The target is a DUF2147 domain-containing protein.

Target sequence: MKKLAWAACALVALAGAAAAEPLVGTWRTAPDDNGNSGLVQVAPCGAQLCGQLVKAFGPGGAEIASPNLGRNIISETVAKGGGEYRGKVFAPDSGKTYNSKLMLSGSSLSVSGCVLGFCREGGVWQKVQ

Starting minibinder: PEFDPSEVISPRDALRRFLYYFENGLIEPAEQVYRYLAALNGDDDEDFSLEEYARFAEEVLAQ

Here is the predicted structure of the unmutated complex.
């Protein structure tokens, strides 16, 4: 009986850590080179984090159709500490997937695409919920 | 000019050498720098062409 109580407490601690993952939520992306943006819903995907495009907006802010709806914009993402995350990010305007460097600060997420260790800033995403 | 990895002073120096070679049509040395950078990062499976990487390199170096 005492061993089951300690196991339950350990499981509660792990569940609490998962519930406290600050990248989880919905993010409004910065406009891309074509002026398009979207809502990316970030959630756990196994031991990693993934972000699926759930809405797309055109340059004027109106909702538009997109072949990328439902696509993981962010994938294979893991926390590195200090608000840094690393993984993959898909850029719809280029059709390329980059290694990602994400820097979380409050409700803002700096998103960079990296190739062979060099990173280019892609924009800042704002948390909407 | 030939690419000599022993003369590279930083990864950013290698990136400048890559762009110089590629923009001057020196494709073999450009490929050698690309592979050098891939080896440094442990990333042998890149989906980027030399031209795509050159455009990316221009943006990185402009920062």

All structures and binding outcomes here were predicted by a model, and none was measured in an experiment.

The first round made the replacement L15W in the binder's first helix, and it was predicted to weaken binding. Leucine had rested against the target's F118, but with tryptophan the model could not place the binder with confidence. The double ring was probably too bulky for that space. The starting design remained the reference, the best design so far and the one each new variant was built from and compared with.

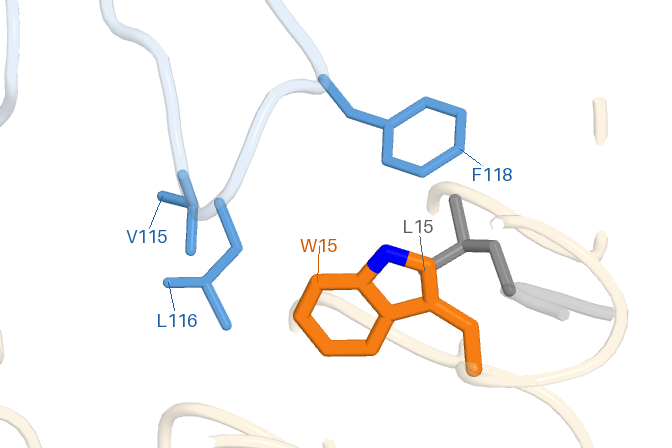
L15W near target residues V115, L116 and F118, with the old side chain in gray, the new one in orange and the target's residues in blue. In every panel, a dashed line is a polar contact in that particular model; the text goes by what most predictions agree on, which may be fewer bonds.

Round 2 tried Y34F in the second helix, which left predicted binding about the same. Both rings lay against the target's L116, so the tyrosine hydroxyl, the only difference between them, seemed to add little. The reference kept Y34.

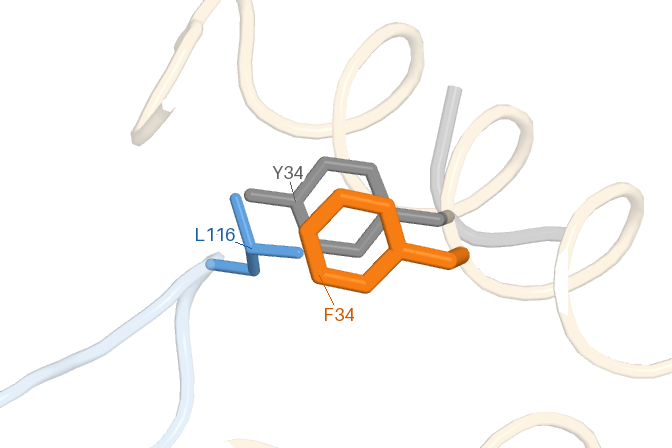
Y34F beside the target's L116.

Round 3 combined D43A, in the loop after the second helix, with F56G in the third helix. Together they were expected to hurt badly. D43 had only grazed the target's N99 and L116, whereas F56 had spread across its Y98, C114, V115, F118, C119 and R120. The variant had no reliable placement. Losing the ring was the likelier cause, though this round could not separate the two replacements, and neither was kept.

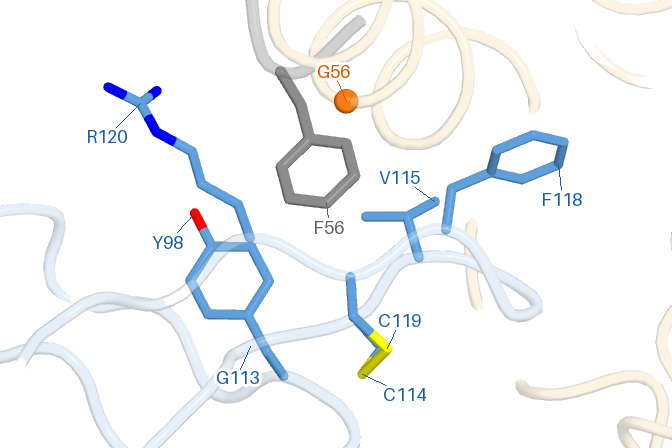
F56G among target residues Y98, G113, C114, V115, F118, C119 and R120.

In round 4, Y53E in the third helix made the design far less likely to bind, by the model. Tyrosine had covered the target's V115 and L116, and with glutamate no convincing complex emerged. A carboxylate is costly to pull out of water, and these greasy side chains presumably offered nothing in return. Y53 stayed.

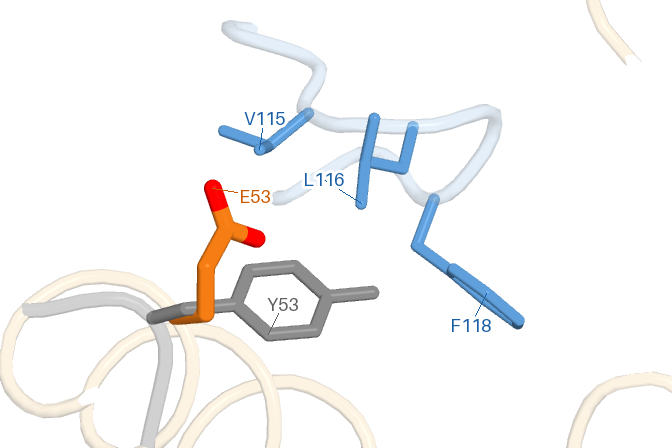
Y53E laid onto the earlier design's pose, with target residues V115, L116 and F118.

N41V, in the second helix, came in round 5 and was expected neither to help nor to hurt. Asparagine had touched the target's L116 and hydrogen bonded to its backbone, while valine kept only the packing. Either the bond was worth little or a more hydrophobic contact made up for it. The reference did not change.

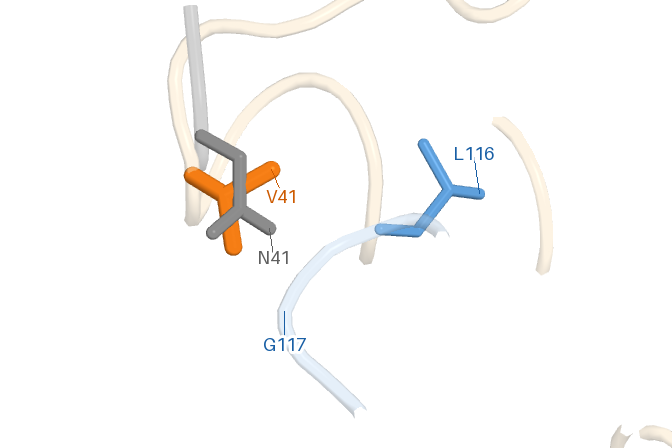
N41V next to the target's L116 and G117.

Round 6 made the single replacement F56S, which was predicted to weaken binding greatly. A small polar serine took the place of the ring that had reached from the target's Y98 to its R120, and the binder's position became uncertain. This suggested that losing F56 would have been enough to explain round 3. Phenylalanine was retained.

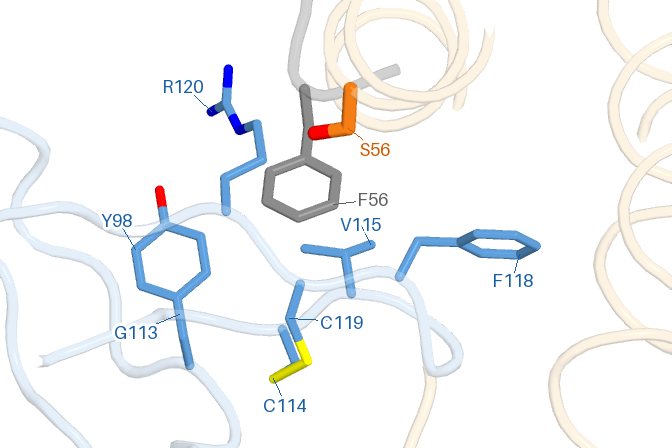
F56S with target residues including Y98, V115, F118 and R120.

Round 7 tried N41S, and this was predicted to strengthen binding. Like valine, serine stayed against the target's L116 without the backbone hydrogen bond, but this time the binder's A38 also came into contact with L116. Serine is smaller than asparagine or valine, so it may have let the second helix settle closer. The N41S design became the reference.

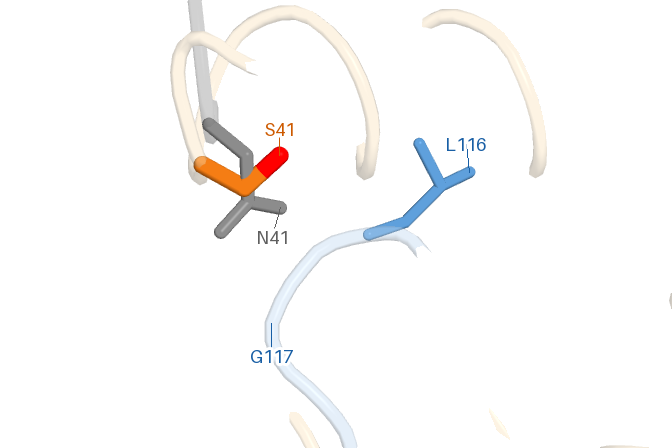
N41S next to the target's L116 and G117.

Round 8 paired L37R in the second helix with E52Q in the third, leaving the design much less likely to bind, by the model. L37 had nestled against the target's L116 and F118, and E52 had formed a salt bridge with its K96. The model found no dependable arrangement for the variant. Putting a charge into a hydrophobic contact could have been responsible, as could neutralizing the salt bridge, and both replacements were dropped.

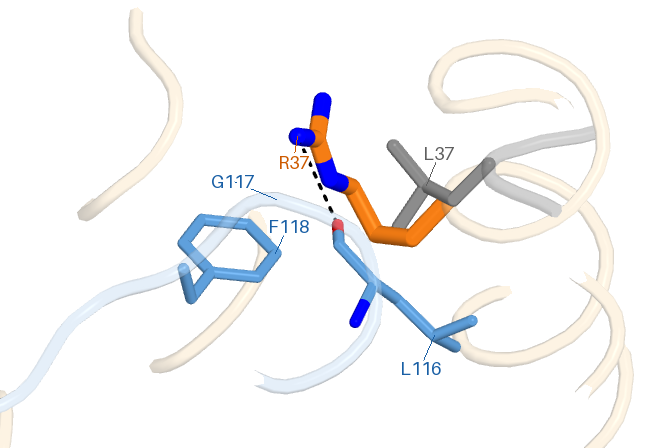
L37R near target residues L116, G117 and F118.

D43L and Y53R, made together in round 9, were expected to hurt severely. In the reference, the loop residue D43 now hydrogen bonded to the target's N99 and leaned on its L116, while Y53 covered the target's V115 and L116. The variant could not be placed with any certainty. The result echoed round 4, where position 53 also received a charge, although the loss of D43 may have contributed. Neither replacement went forward.

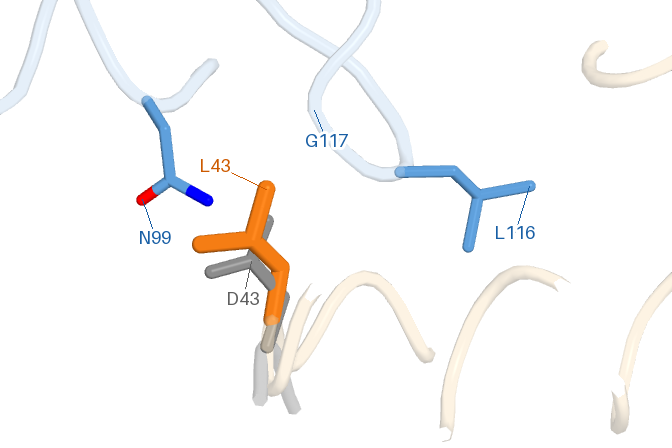
D43L with the target's N99, L116 and G117.

Round 10 changed the binder's C-terminal residue with Q63K, and binding was predicted to weaken. Glutamine had just brushed the target's C119, R120 and E121, and lysine made no consistent contact. Such faint contacts explained little, though repulsion from the target's positively charged R120 was one possibility. Q63 remained.

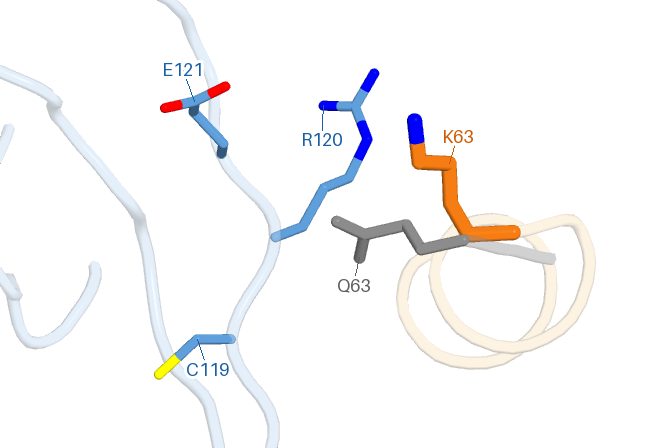
Q63K near target residues C119, R120 and E121.

In round 11, the third-helix replacement E59Y was expected to hurt. Glutamate had lain along the target's R120 and formed a salt bridge with it, and tyrosine preserved the contact without the charge pairing. The binder's A38 also lost the target's L116, and its F56 lost the target's Y98 and C114. The acid may therefore have helped seat the wider interface. The reference stood.

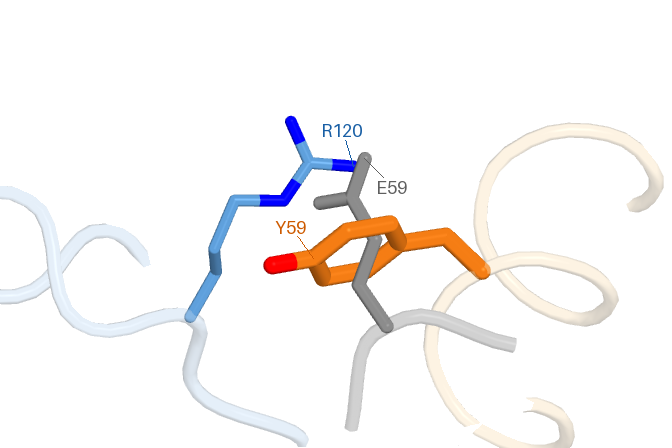
E59Y beside the target's R120.

Round 12 brought L15Y together with E59D, a combination predicted to weaken binding sharply. L15 had met the target's F118 and E59 had paired with its R120, but the variant gave no trustworthy complex to inspect. After round 1, another large aromatic at position 15 was the natural suspect, although this pair alone could not settle the matter. It was discarded.

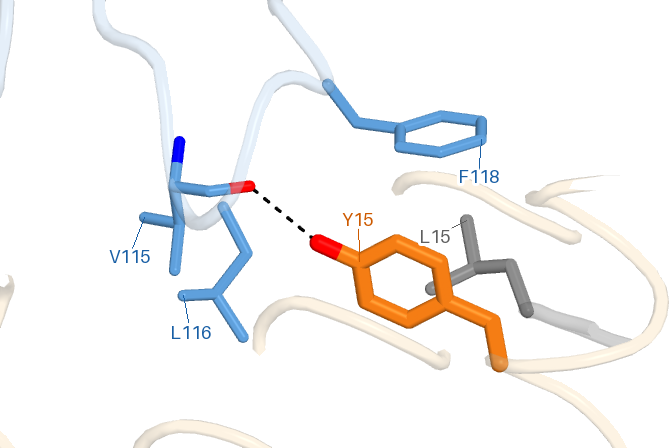
L15Y near target residues V115, L116 and F118.

With F48Y, in the loop before the third helix, round 13 gave a design that the model rated less likely to bind. Phenylalanine had sat against the target's K96, Y98 and V115. Tyrosine held on to Y98 and V115 and gained a hydrogen bond to the backbone of the target's T97, but lost K96. The new bond apparently did not repay the lost packing or the cost of taking a hydroxyl out of water. F48 was kept.

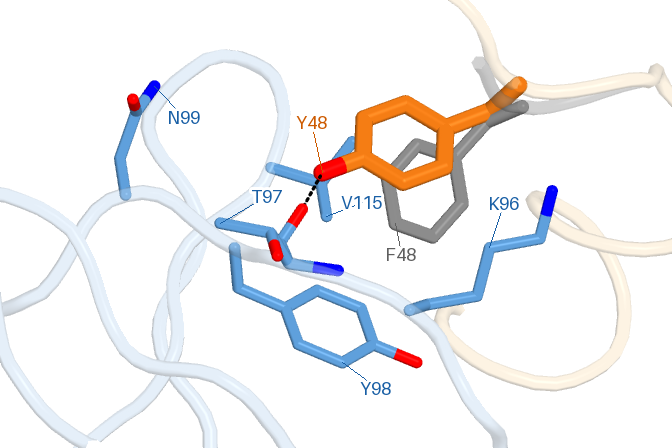
F48Y among the target's K96, T97, Y98, N99 and V115.

Round 14 combined R12E in the first helix with E59D, and the pair was expected to help. Position 12 only skimmed the target's F118 before and after, and aspartate maintained the packing and salt bridge with its R120. The contacts thus did not explain the gain, and neither replacement could take the credit alone. The result did show that D59 could be tolerated, pointing further toward L15Y as the trouble in round 12. Both replacements joined N41S in the reference.

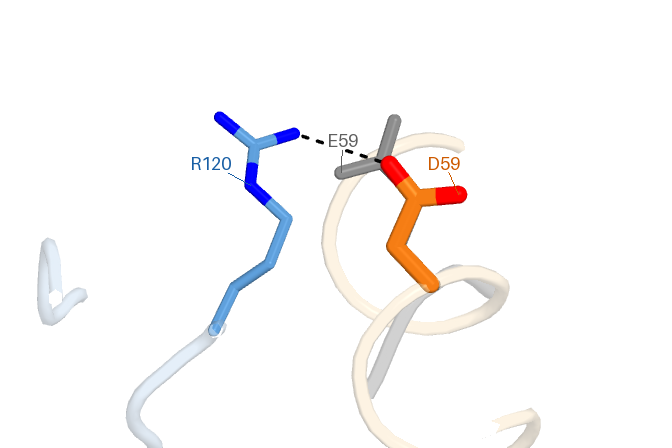
E59D beside the target's R120.

In round 15, the loop replacement D45G made the design more likely to bind, by the model. Aspartate had lightly touched the target's V115 and L116, and glycine retained only a glancing contact with L116. Removing a charge beside that hydrophobic patch may have been useful, or glycine may have let the loop bend more comfortably. D45G was carried into the reference.

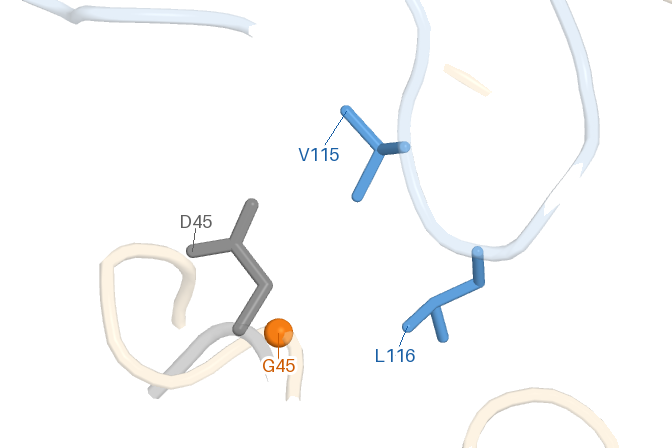
D45G near the target's V115 and L116.

Round 16 tested F56Q, which was predicted to weaken binding by a wide margin. The ring's broad footprint, which by now included the target's G113, shrank to Y98 and V115, plus a hydrogen bond to the backbone of the target's T97. The binder also shifted. Its E12, L15 and D47 picked up the target's F118, V115 and K88, respectively, while its L37 left F118, its S41 left L116, and its D43 lost a hydrogen bond to the L116 backbone. A flexible polar side chain seemed unable to anchor the binder as the ring had, and F56 stayed.

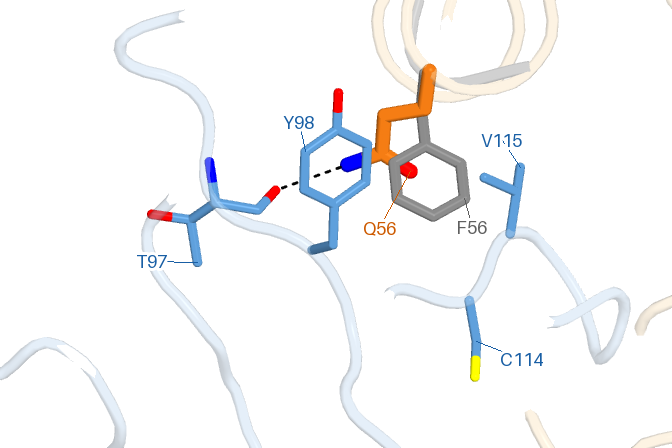
F56Q with the old binder laid onto the new pose, showing target residues T97, Y98, C114 and V115.

V60L, in the third helix, followed in round 17 and was expected to hurt a great deal. Valine had touched the target's F118, and leucine reached both F118 and R120. However, the binder's D59 lost its salt bridge to R120, its F56 lost the target's G113, and its Q63 lost a hydrogen bond that the reference made to the backbone of the target's C119. One extra carbon probably crowded this end of the helix. The reference kept valine.

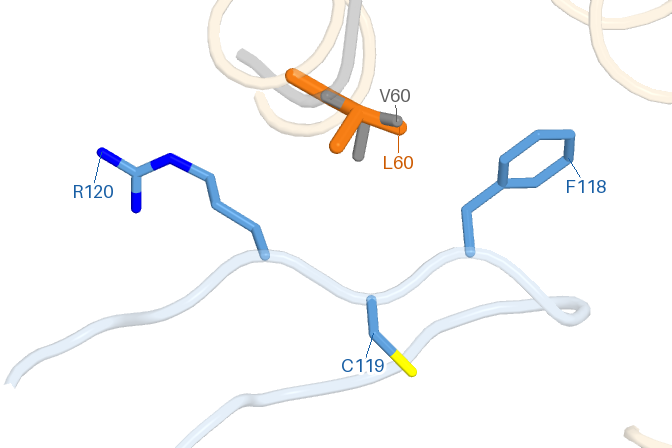
V60L with target residues F118, C119 and R120.

Round 18 introduced D59Y, and the model found the design far less likely to bind. As in round 11, tyrosine lay against the target's R120 but could not form the salt bridge. The binder's F56 again lost the target's G113, and its Q63 lost the bond to the target's C119 backbone. Since either acid had fared better than tyrosine, negative charge appeared to matter here. D59 remained.

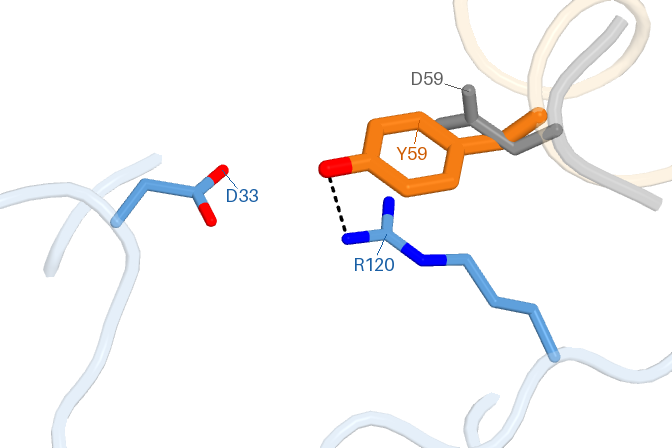
D59Y near the target's D33 and R120.

In round 19, F56W was predicted to weaken binding. Tryptophan preserved all of phenylalanine's contacts and added a hydrogen bond to the backbone of the target's F118, so the contacts did not account for the decline. The larger ring may have fitted with some strain. The setback was milder than with serine or glutamine, consistent with a site that prefers an aromatic ring, but the replacement was not kept.

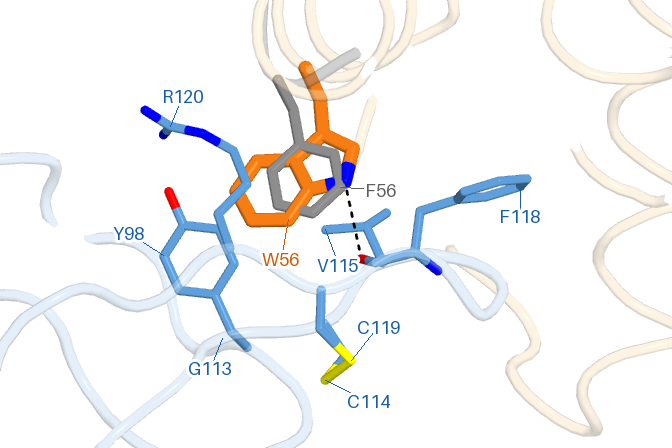
F56W among target residues Y98, G113, C114, V115, F118, C119 and R120.

The best design overall was the reference from round 15, carrying R12E, N41S, D45G and E59D. It was predicted to be far more likely to bind than the starting design, and its interface was modelled with confidence.

Final minibinder: PEFDPSEVISPEDALRRFLYYFENGLIEPAEQVYRYLAALSGDDGEDFSLEEYARFAEDVLAQ

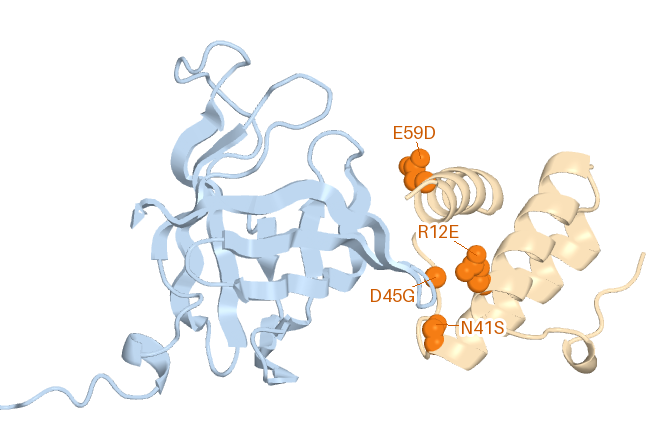
The whole final complex, with the target in pale blue, the binder in pale orange and the side chains that differ from the start as orange spheres.

The predictions favored a binder that wrapped the target's V115, L116 and F118 in hydrophobic side chains of closely matched size. The binder's F56 had the broadest footprint, and phenylalanine beat every alternative tried there. Binder residues P11, L15, L37 and V60 surrounded the target's F118, while binder residues Y34, L37 and Y53 covered its L116, with phenylalanine serving about as well at 34. At binder position 48, phenylalanine suited the target's K96, Y98 and V115 better than tyrosine did. Small residues were preferred at two binder positions near the target's L116, serine at 41 and glycine at 45.

Around that core, the favored design placed acids at 52 and 59, opposite the target's K96 and R120. Its D43, D47 backbone and Q63 added hydrogen bonds, although positions 43 and 52 were never changed alone and 47 was never changed at all. The predictions argued against larger side chains at 15 and 60, small or polar ones at 56, a charge at 53 and probably at 37, lysine at 63, and trading the acid at 59 for tyrosine. They also gave no reward for a new hydrogen bond when it meant replacing a phenylalanine that already fitted.